Engineer: What surrounds the tryptophan on one of the site's strands in this bacterial NIPSNAP domain-containing protein?
Target: MDVQFGKLGAALEIIKEWGAEKKKSSGFAKSTGGVVYTGYIGVSAAHIVDEYVFNSLDEFEKALADMAQPQFKPFAERMAQVIIPGTQKWQIFKIIG
Starting minibinder: SSKFMKALRKVFRRADGDDGEIVITNGNVTPEEVERRFARRRARSRSRSRSRGRARKYEALPLESPEEAQEFQEFLSRLA

Here is the predicted structure of the unmutated complex.
Amino acid sequence: MDVQFGKLGAALEIIKEWGAEKKKSSGFAKSTGGVVYTGYIGVSAAHIVDEYVFNSLDEFEKALADMAQPQFKPFAERMAQVIIPGTQKWQIFKIIG
Amino acid sequence: SSKFMKALRKVFRRADGDDGEIVITNGNVTPEEVERRFARRRARSRSRSRSRGRARKYEALPLESPEEAQEFQEFLSRLA
């Protein structure tokens, strides 16, 4: 996802706070995710990559349902103020092994 | 729960059964890069008989329209 000009620091702080709440009170506590990459794309936007690993679809489904809890809504609203709309696109992979 | 989770389970069962770890990312990465990242994270926790997994990209379920594809991305956007 891409961040508005001059707002990368704000976005990273939101992600840090949100991640702490996810680990504290959701199915994300069992994930090995939360890896954040930053990169410079073009002249005005920073690019953020966020990635999670779950042990099963059941754990993924629970984590996703837990994001509906009211304590997470303010984080989603704050992120919406700093990202460039339409630049977030999720991919899902199954690890075969 | 949602129709998207049911469809996702169906695709995963078709491919290689129900079991397996799931990688969710908002990066534009190849399956090979996911396998390298996954292997690095799991190297200490895996048995010697399996030091790497292979990844298969499941970016979208069998979706009939662009509107359904957009609804799926909005469903996943709860992640961050």
């Amino acid at each position: 996802m891409d961040v508005q000009f001059g707002k990368l620091g704000a976005a990273l702080e939101i992600i840090k706070e949100w991640g702490a709440e996810k680990k504290k009170s959701s199915g994300f506590a069992k994930s090995t995710g939360g890896v954040v990459y930053t990169g410079y794309i073009g002249v005005s936007a920073a690019h953020i990559v966020d990635e999670y690993v779950f042990n099963s679809l059941d754990e993924f489904e629970k984590a996703l349902a837990d994001m509906a809890q009211p304590q997470f809504k303010p984080f989603a609203e704050r992120m919406a103020q700093v990202i460039i709309p339409g630049t977030q696109k999720w991919q899902i992979f199954k690890i075969i092994g | 729960s949602s129709k998207f989770m049911k469809a996702l389970r169906k695709v995963f069962r078709r491919a290689d059964g129900d079991d397996g770890e799931i990688v969710i990312t908002n990066g534009n990465v190849t399956p090979e890069e996911v396998e390298r990242r996954f292997a690095r994270r799991r190297a200490r926790s895996r048995s010697r008989s399996r030091s790497r997994g292979r990844a298969r990209k499941y970016e979208a379920l069998p979706l009939e329209s662009p509107e359904e594809a957009q609804e799926f991305q909005e469903f996943l956007s709860r992640l961050a």

Analyst: Target Trp90 belongs to a hydrophobic patch with Leu57, Phe60 and Leu64. The binder's first and third helices cover it, while its first strand pairs with target strands on both sides. All structures and binding outcomes here are computed, not measured.

Engineer: What do the binder mutations p.Met5Asn and p.Arg37Phe do?

Analyst: First-helix Met5 rests against target Leu57, Phe60 and Glu61; second-helix Arg37 touches target Tyr37 and salt-bridges Glu51. The design ranks lower, with no reliable placement. Losing either hydrophobic cover or the charge pair could be responsible.

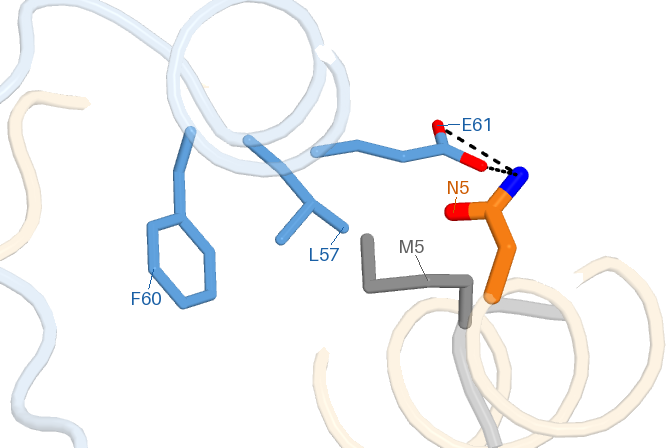
Position 5 with p.Met5Asn near target Leu57, Phe60 and Glu61 (old side chain gray, new orange, target blue). Each close-up shows one of several predicted models, with close polar atoms joined by dashes; the description keeps to bonds found in a majority of the models.

Engineer: And p.Ile22Leu with p.Leu79Met?

Analyst: Ile22 pairs its backbone with target Phe54 and touches Leu57. Third-helix Leu79 meets target Phe28, Leu64 and Trp90 and hydrogen-bonds to Lys22. Predicted affinity holds level. Leu22 keeps the pairing and Met79 shifts to target Met67 and Ala68, perhaps an even hydrophobic trade.

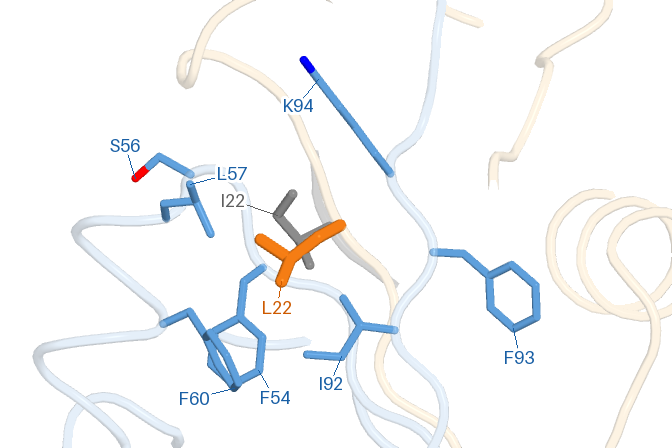
p.Ile22Leu beside target Phe54, Leu57 and Phe60.

Engineer: What about p.Arg56Val and p.Leu76Met?

Analyst: Loop residue Arg56 grazes target Ile96; third-helix Leu76 covers target Phe60 and Trp90. The pair is predicted to be harmless. Val56 reaches target Ile95, and flexible Met76 apparently does leucine's job on the same rings.

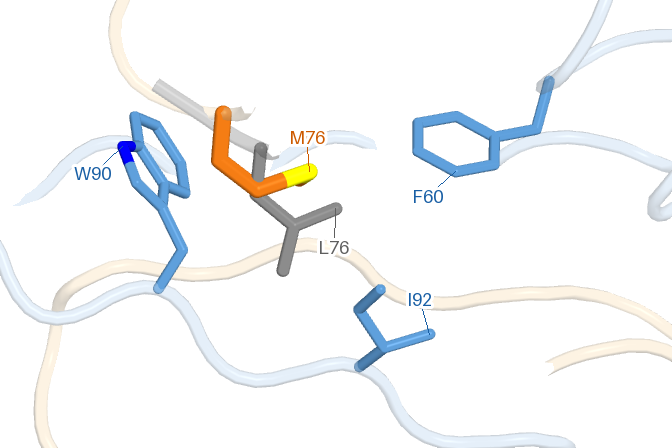
p.Leu76Met near target Phe60 and Trp90.

Engineer: Suppose we combine p.Glu21Leu, p.Arg50Leu and p.Leu79Ala?

Analyst: Glu21 pairs with target Ile95, Arg50 has no lasting contact, and Leu79 sits by target Trp90. The ranking hardly moves. Leu21 keeps the backbone bond and adds target Val53 and Asn55, possibly offsetting Ala79, which reaches only Met67.

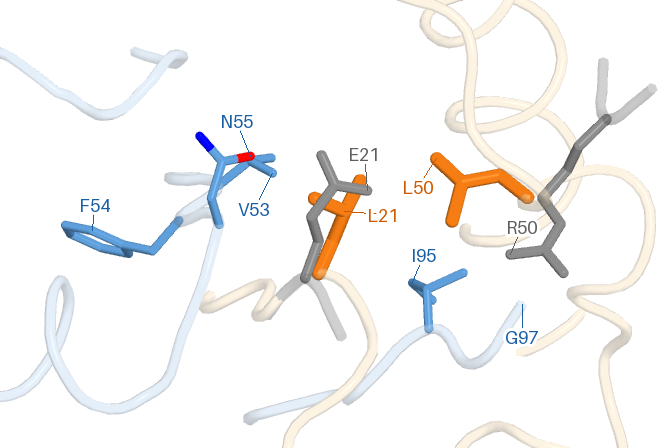
p.Glu21Leu and p.Arg50Leu, with target Val53, Asn55 and Ile95.

Engineer: How about p.Arg9Ser, p.Val23Glu and p.Glu59Lys?

Analyst: Arg9 salt-bridges target Asp58 and Glu61, Val23 lies against target Glu51 and Ile95, and Glu59 skims target Ile92. This design underperforms in silico and finds no dependable binding position. Glu23 may be repelled by target Glu51, though no mutation is isolated.

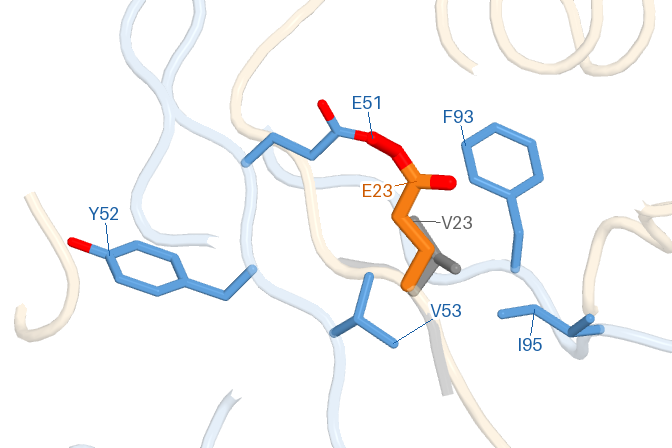
p.Val23Glu among target Glu51, Val53 and Ile95.

Engineer: And p.Val29Tyr plus p.Ser77Thr?

Analyst: Loop residue Val29 touches target Phe93 and hydrogen-bonds to Gln91; Ser77 brushes target Gln88 and Trp90. The prediction is essentially unchanged. Tyr29 swaps Phe93 for target Val49 and keeps its backbone bond, while Thr77 stays peripheral, so little seems gained.

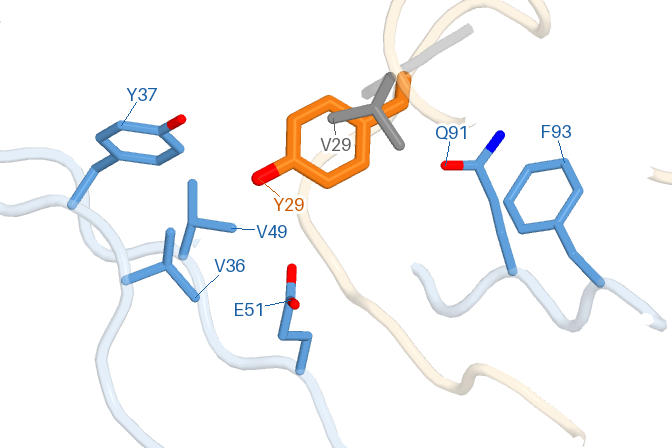
p.Val29Tyr near target Val49, Gln91 and Phe93.

Engineer: What happens with p.Asp19Tyr and p.Arg56Met?

Analyst: These loop residues only graze the target, Asp19 at Lys94 and Arg56 at Ile96. The combination is predicted to be harmful, leaving the placement uncertain. Such light contacts don't explain that, although valine's tolerance at 56 casts suspicion on Tyr19.

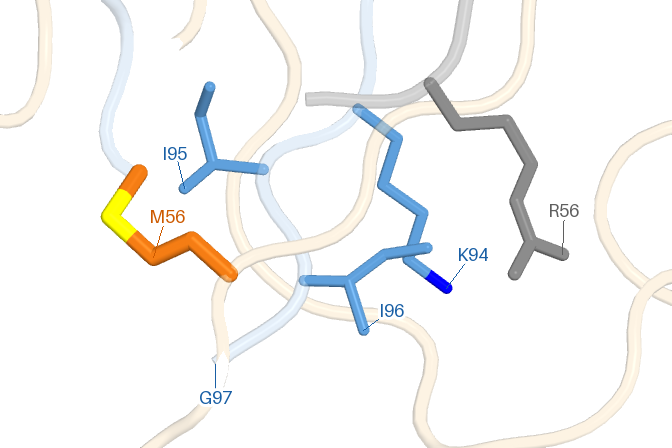
p.Arg56Met laid onto the earlier design's pose, near target Ile95 and Ile96.

Engineer: What of p.Arg9Val with p.Leu79Val?

Analyst: Besides its salt bridges, Arg9 touches target Leu57; Leu79 meets target Phe28, Leu64 and Trp90. The design ties in silico. Val9 retains only Leu57 and Val79 touches Met67, suggesting those salt bridges are dispensable.

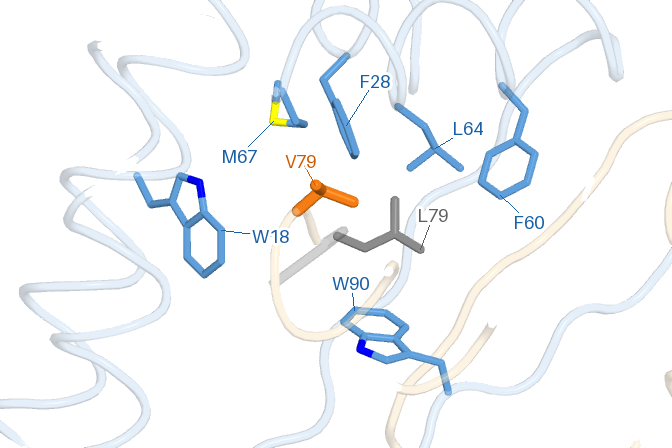
p.Leu79Val near target Leu64, Met67 and Trp90.

Engineer: And p.Met5His with p.Asp16Leu?

Analyst: Met5 covers target Leu57 and Phe60, while loop residue Asp16 lightly contacts target Lys94 and Ile96. Predicted affinity falls, and no trustworthy pose emerges. Like asparagine, histidine may be too polar for this patch, but neither comes alone.

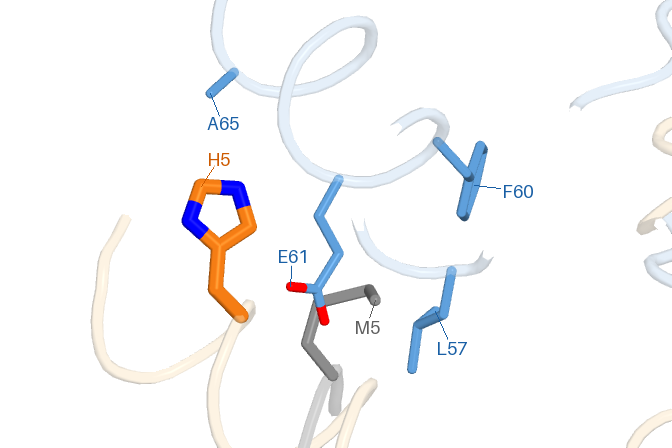
p.Met5His facing target Leu57, Phe60 and Glu61.

Engineer: What about p.Arg54Phe and p.Gln73Glu?

Analyst: Arg54 has no consistent partner; third-helix Gln73 touches target Lys89 and hydrogen-bonds to Trp90's backbone. The design comes out level in the prediction. Phe54 gains side-chain and backbone contact with target Ile96 while Glu73 disengages, so the effects may cancel. The starting sequence remains the best design so far.

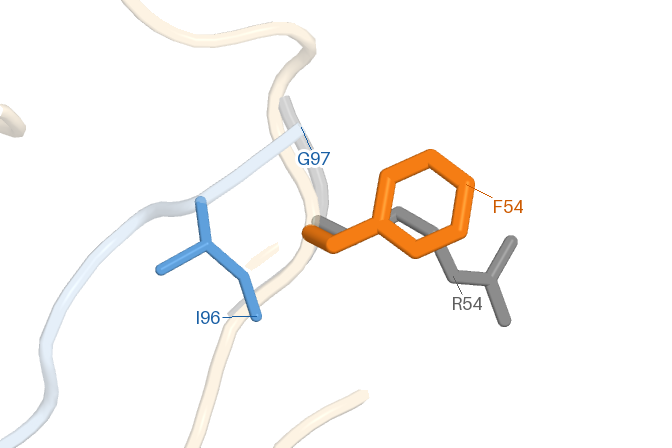
p.Arg54Phe beside target Ile96 and Gly97.

Engineer: How does p.Leu76Met fare alongside p.Ala80Val?

Analyst: Leu76 covers target Phe60 and Trp90; terminal Ala80 touches Trp90 and hydrogen-bonds to target Gln88. Predicted affinity rises, and both mutations carry forward. Met76 keeps those rings, while Val80 reaches target Met1, Trp18 and Met79 and bonds to Lys22. Since Met76 appeared in a neutral design, valine's extra hydrophobic surface is the likelier cause.

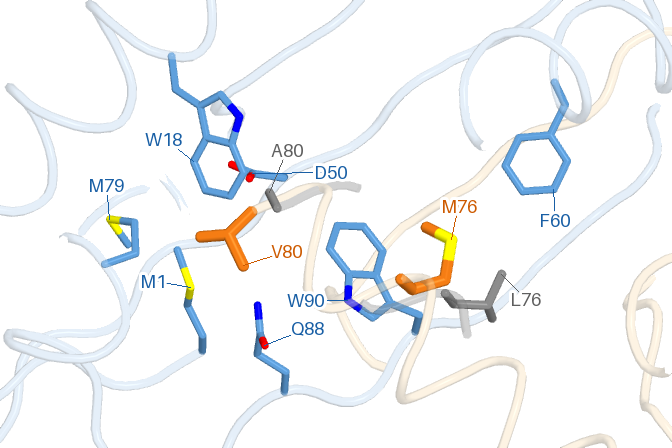
p.Ala80Val and p.Leu76Met with target Met1, Trp18, Phe60, Met79 and Trp90.

Engineer: On that background, what about p.Thr25Val, p.Ala60Pro and p.Leu79Phe?

Analyst: Thr25, on the first strand, touches target Glu51 and Phe93; Ala60, on the second, also meets Phe93. Leu79 now contacts target Lys22, Phe28, Leu64 and Met67. This ranks higher, becoming the best design so far. Val25 and Pro60 keep their partners, Phe79 retains Met67, and binder Gly27 gains backbone bonds to target Lys89 and Gln91. A more hydrophobic setting for Phe93 may help, but credit can't be divided.

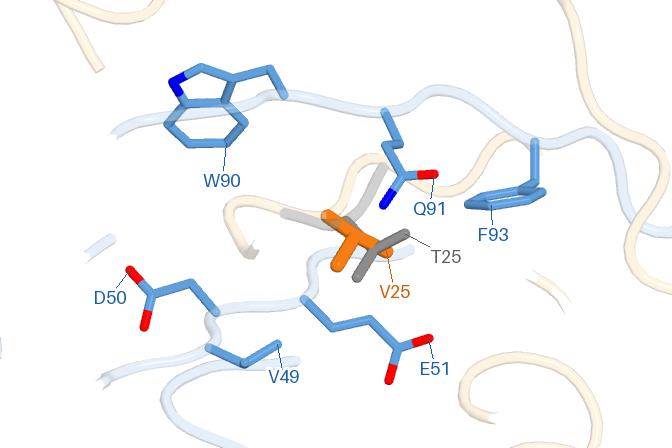
p.Thr25Val near target Glu51, Gln91 and Phe93.

Engineer: And p.Asp16Pro with p.Phe75Ala?

Analyst: Asp16 now bonds through its backbone to target Lys94 and touches Ile96; third-helix Phe75 leans on target Leu64. The design comes out behind in the prediction. Pro16 preserves both contacts, but Ala75 scarcely reaches Leu64 and binder Asp19 loses its Lys94 bond. The missing ring or a stiffened loop could be the cause.

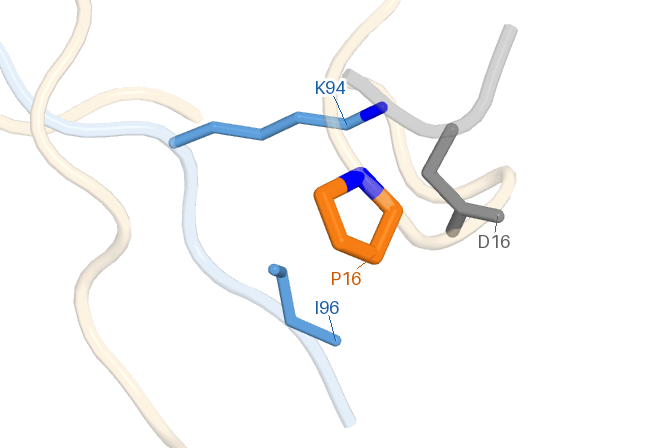
p.Asp16Pro beside target Lys94 and Ile96.

Engineer: What do p.Ile24Leu and p.Glu59Val do?

Analyst: Ile24 pairs with target Tyr52 and nestles among Phe54, Phe60 and Trp90; Glu59 pairs with target Lys94 and touches Ile96. They are predicted to be harmless, and aren't kept. Leu24 trades Phe54 for target Phe28, and both backbone pairings survive, probably explaining the tolerance.

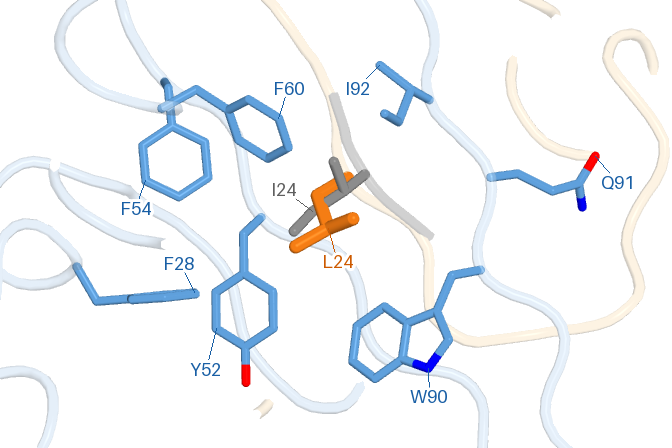
p.Ile24Leu among target Phe28, Tyr52, Phe54, Phe60 and Trp90.

Engineer: How about p.Asp16Gly and p.Tyr58Val?

Analyst: Asp16 contacts target Lys94 and Ile96; second-strand Tyr58 lies on target Phe93 and Ile95. The design outperforms the best design so far in silico and replaces it. Gly16 hardly reaches Lys94 and Val58 keeps only Phe93, though binder Ile24 gains target Phe28 and Val29 regains Phe93. Glycine's flexibility or valine's strand preference might let the binder settle better.

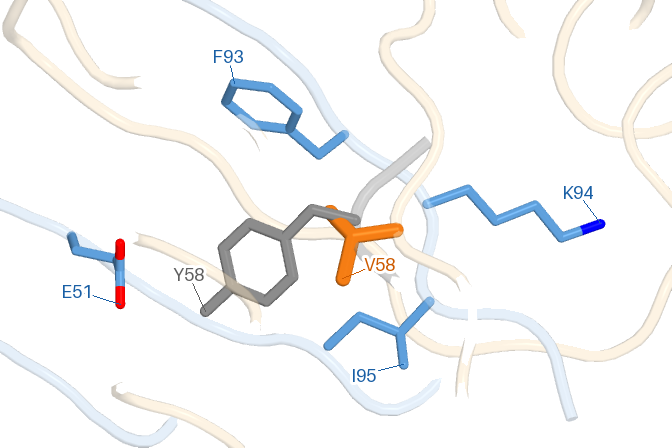
p.Tyr58Val near target Phe93 and Ile95.

Engineer: And p.Ile22Leu, p.Ile24Leu and p.Asn28Glu together?

Analyst: Both isoleucines touch target Phe54 and Phe60 from the paired strand; loop residue Asn28 grazes target Gln91. Predicted affinity falls sharply. The leucines stay paired and Glu28 salt-bridges target Lys89, but binder Met5 loses target Leu57, and binder Ala15 and Asp19 lose their bonds to target Lys94. Each leucine was tolerated separately, so either their combination or Glu28 may disturb the fit.

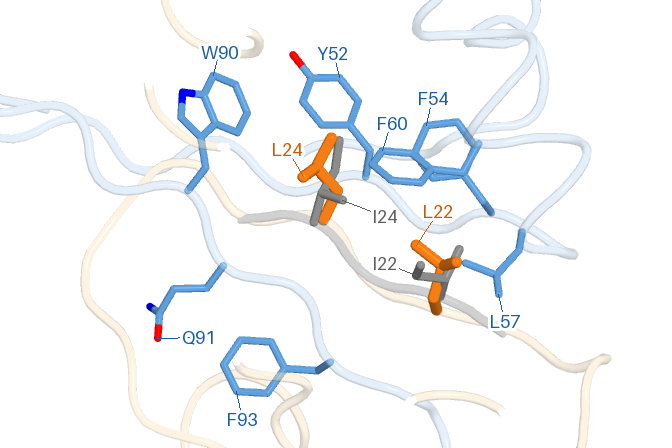
p.Ile24Leu and p.Ile22Leu near target Tyr52, Phe54, Phe60 and Trp90.

Engineer: Which design is best overall?

Analyst: The one combining p.Asp16Gly, p.Thr25Val, p.Tyr58Val, p.Ala60Pro, p.Leu76Met, p.Leu79Phe and p.Ala80Val. It ranks far higher than the start, with a confidently predicted interface.
Final sequence: SSKFMKALRKVFRRAGGDDGEIVIVNGNVTPEEVERRFARRRARSRSRSRSRGRARKVEPLPLESPEEAQEFQEFMSRFV

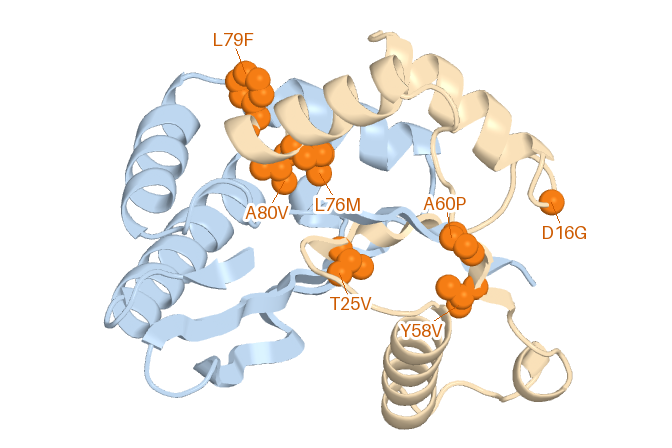
The final complex, target pale blue and binder pale orange, with side chains that differ from the start as orange spheres.

Engineer: So what does this target want?

Analyst: The predictions favor backbone pairing along binder positions 21 to 26 and 57 to 61, with beta-branched hydrophobic residues at 22 to 25. They favor hydrophobic Met5, Phe75 and Met76 over the target's Leu57, Phe60, Leu64 and Trp90 patch, valine at 80, and compact nonpolar residues at 58 and 60 against target Phe93. The binder loop from 15 to 19 offers backbone bonds to target Lys94, while position 79 accepts varied hydrophobic sizes.

The things to avoid, all inferred from combined mutations, are polar residues at 5, an acid at 23, tyrosine at 19, alanine at 75, and leucines at both 22 and 24 alongside Glu28.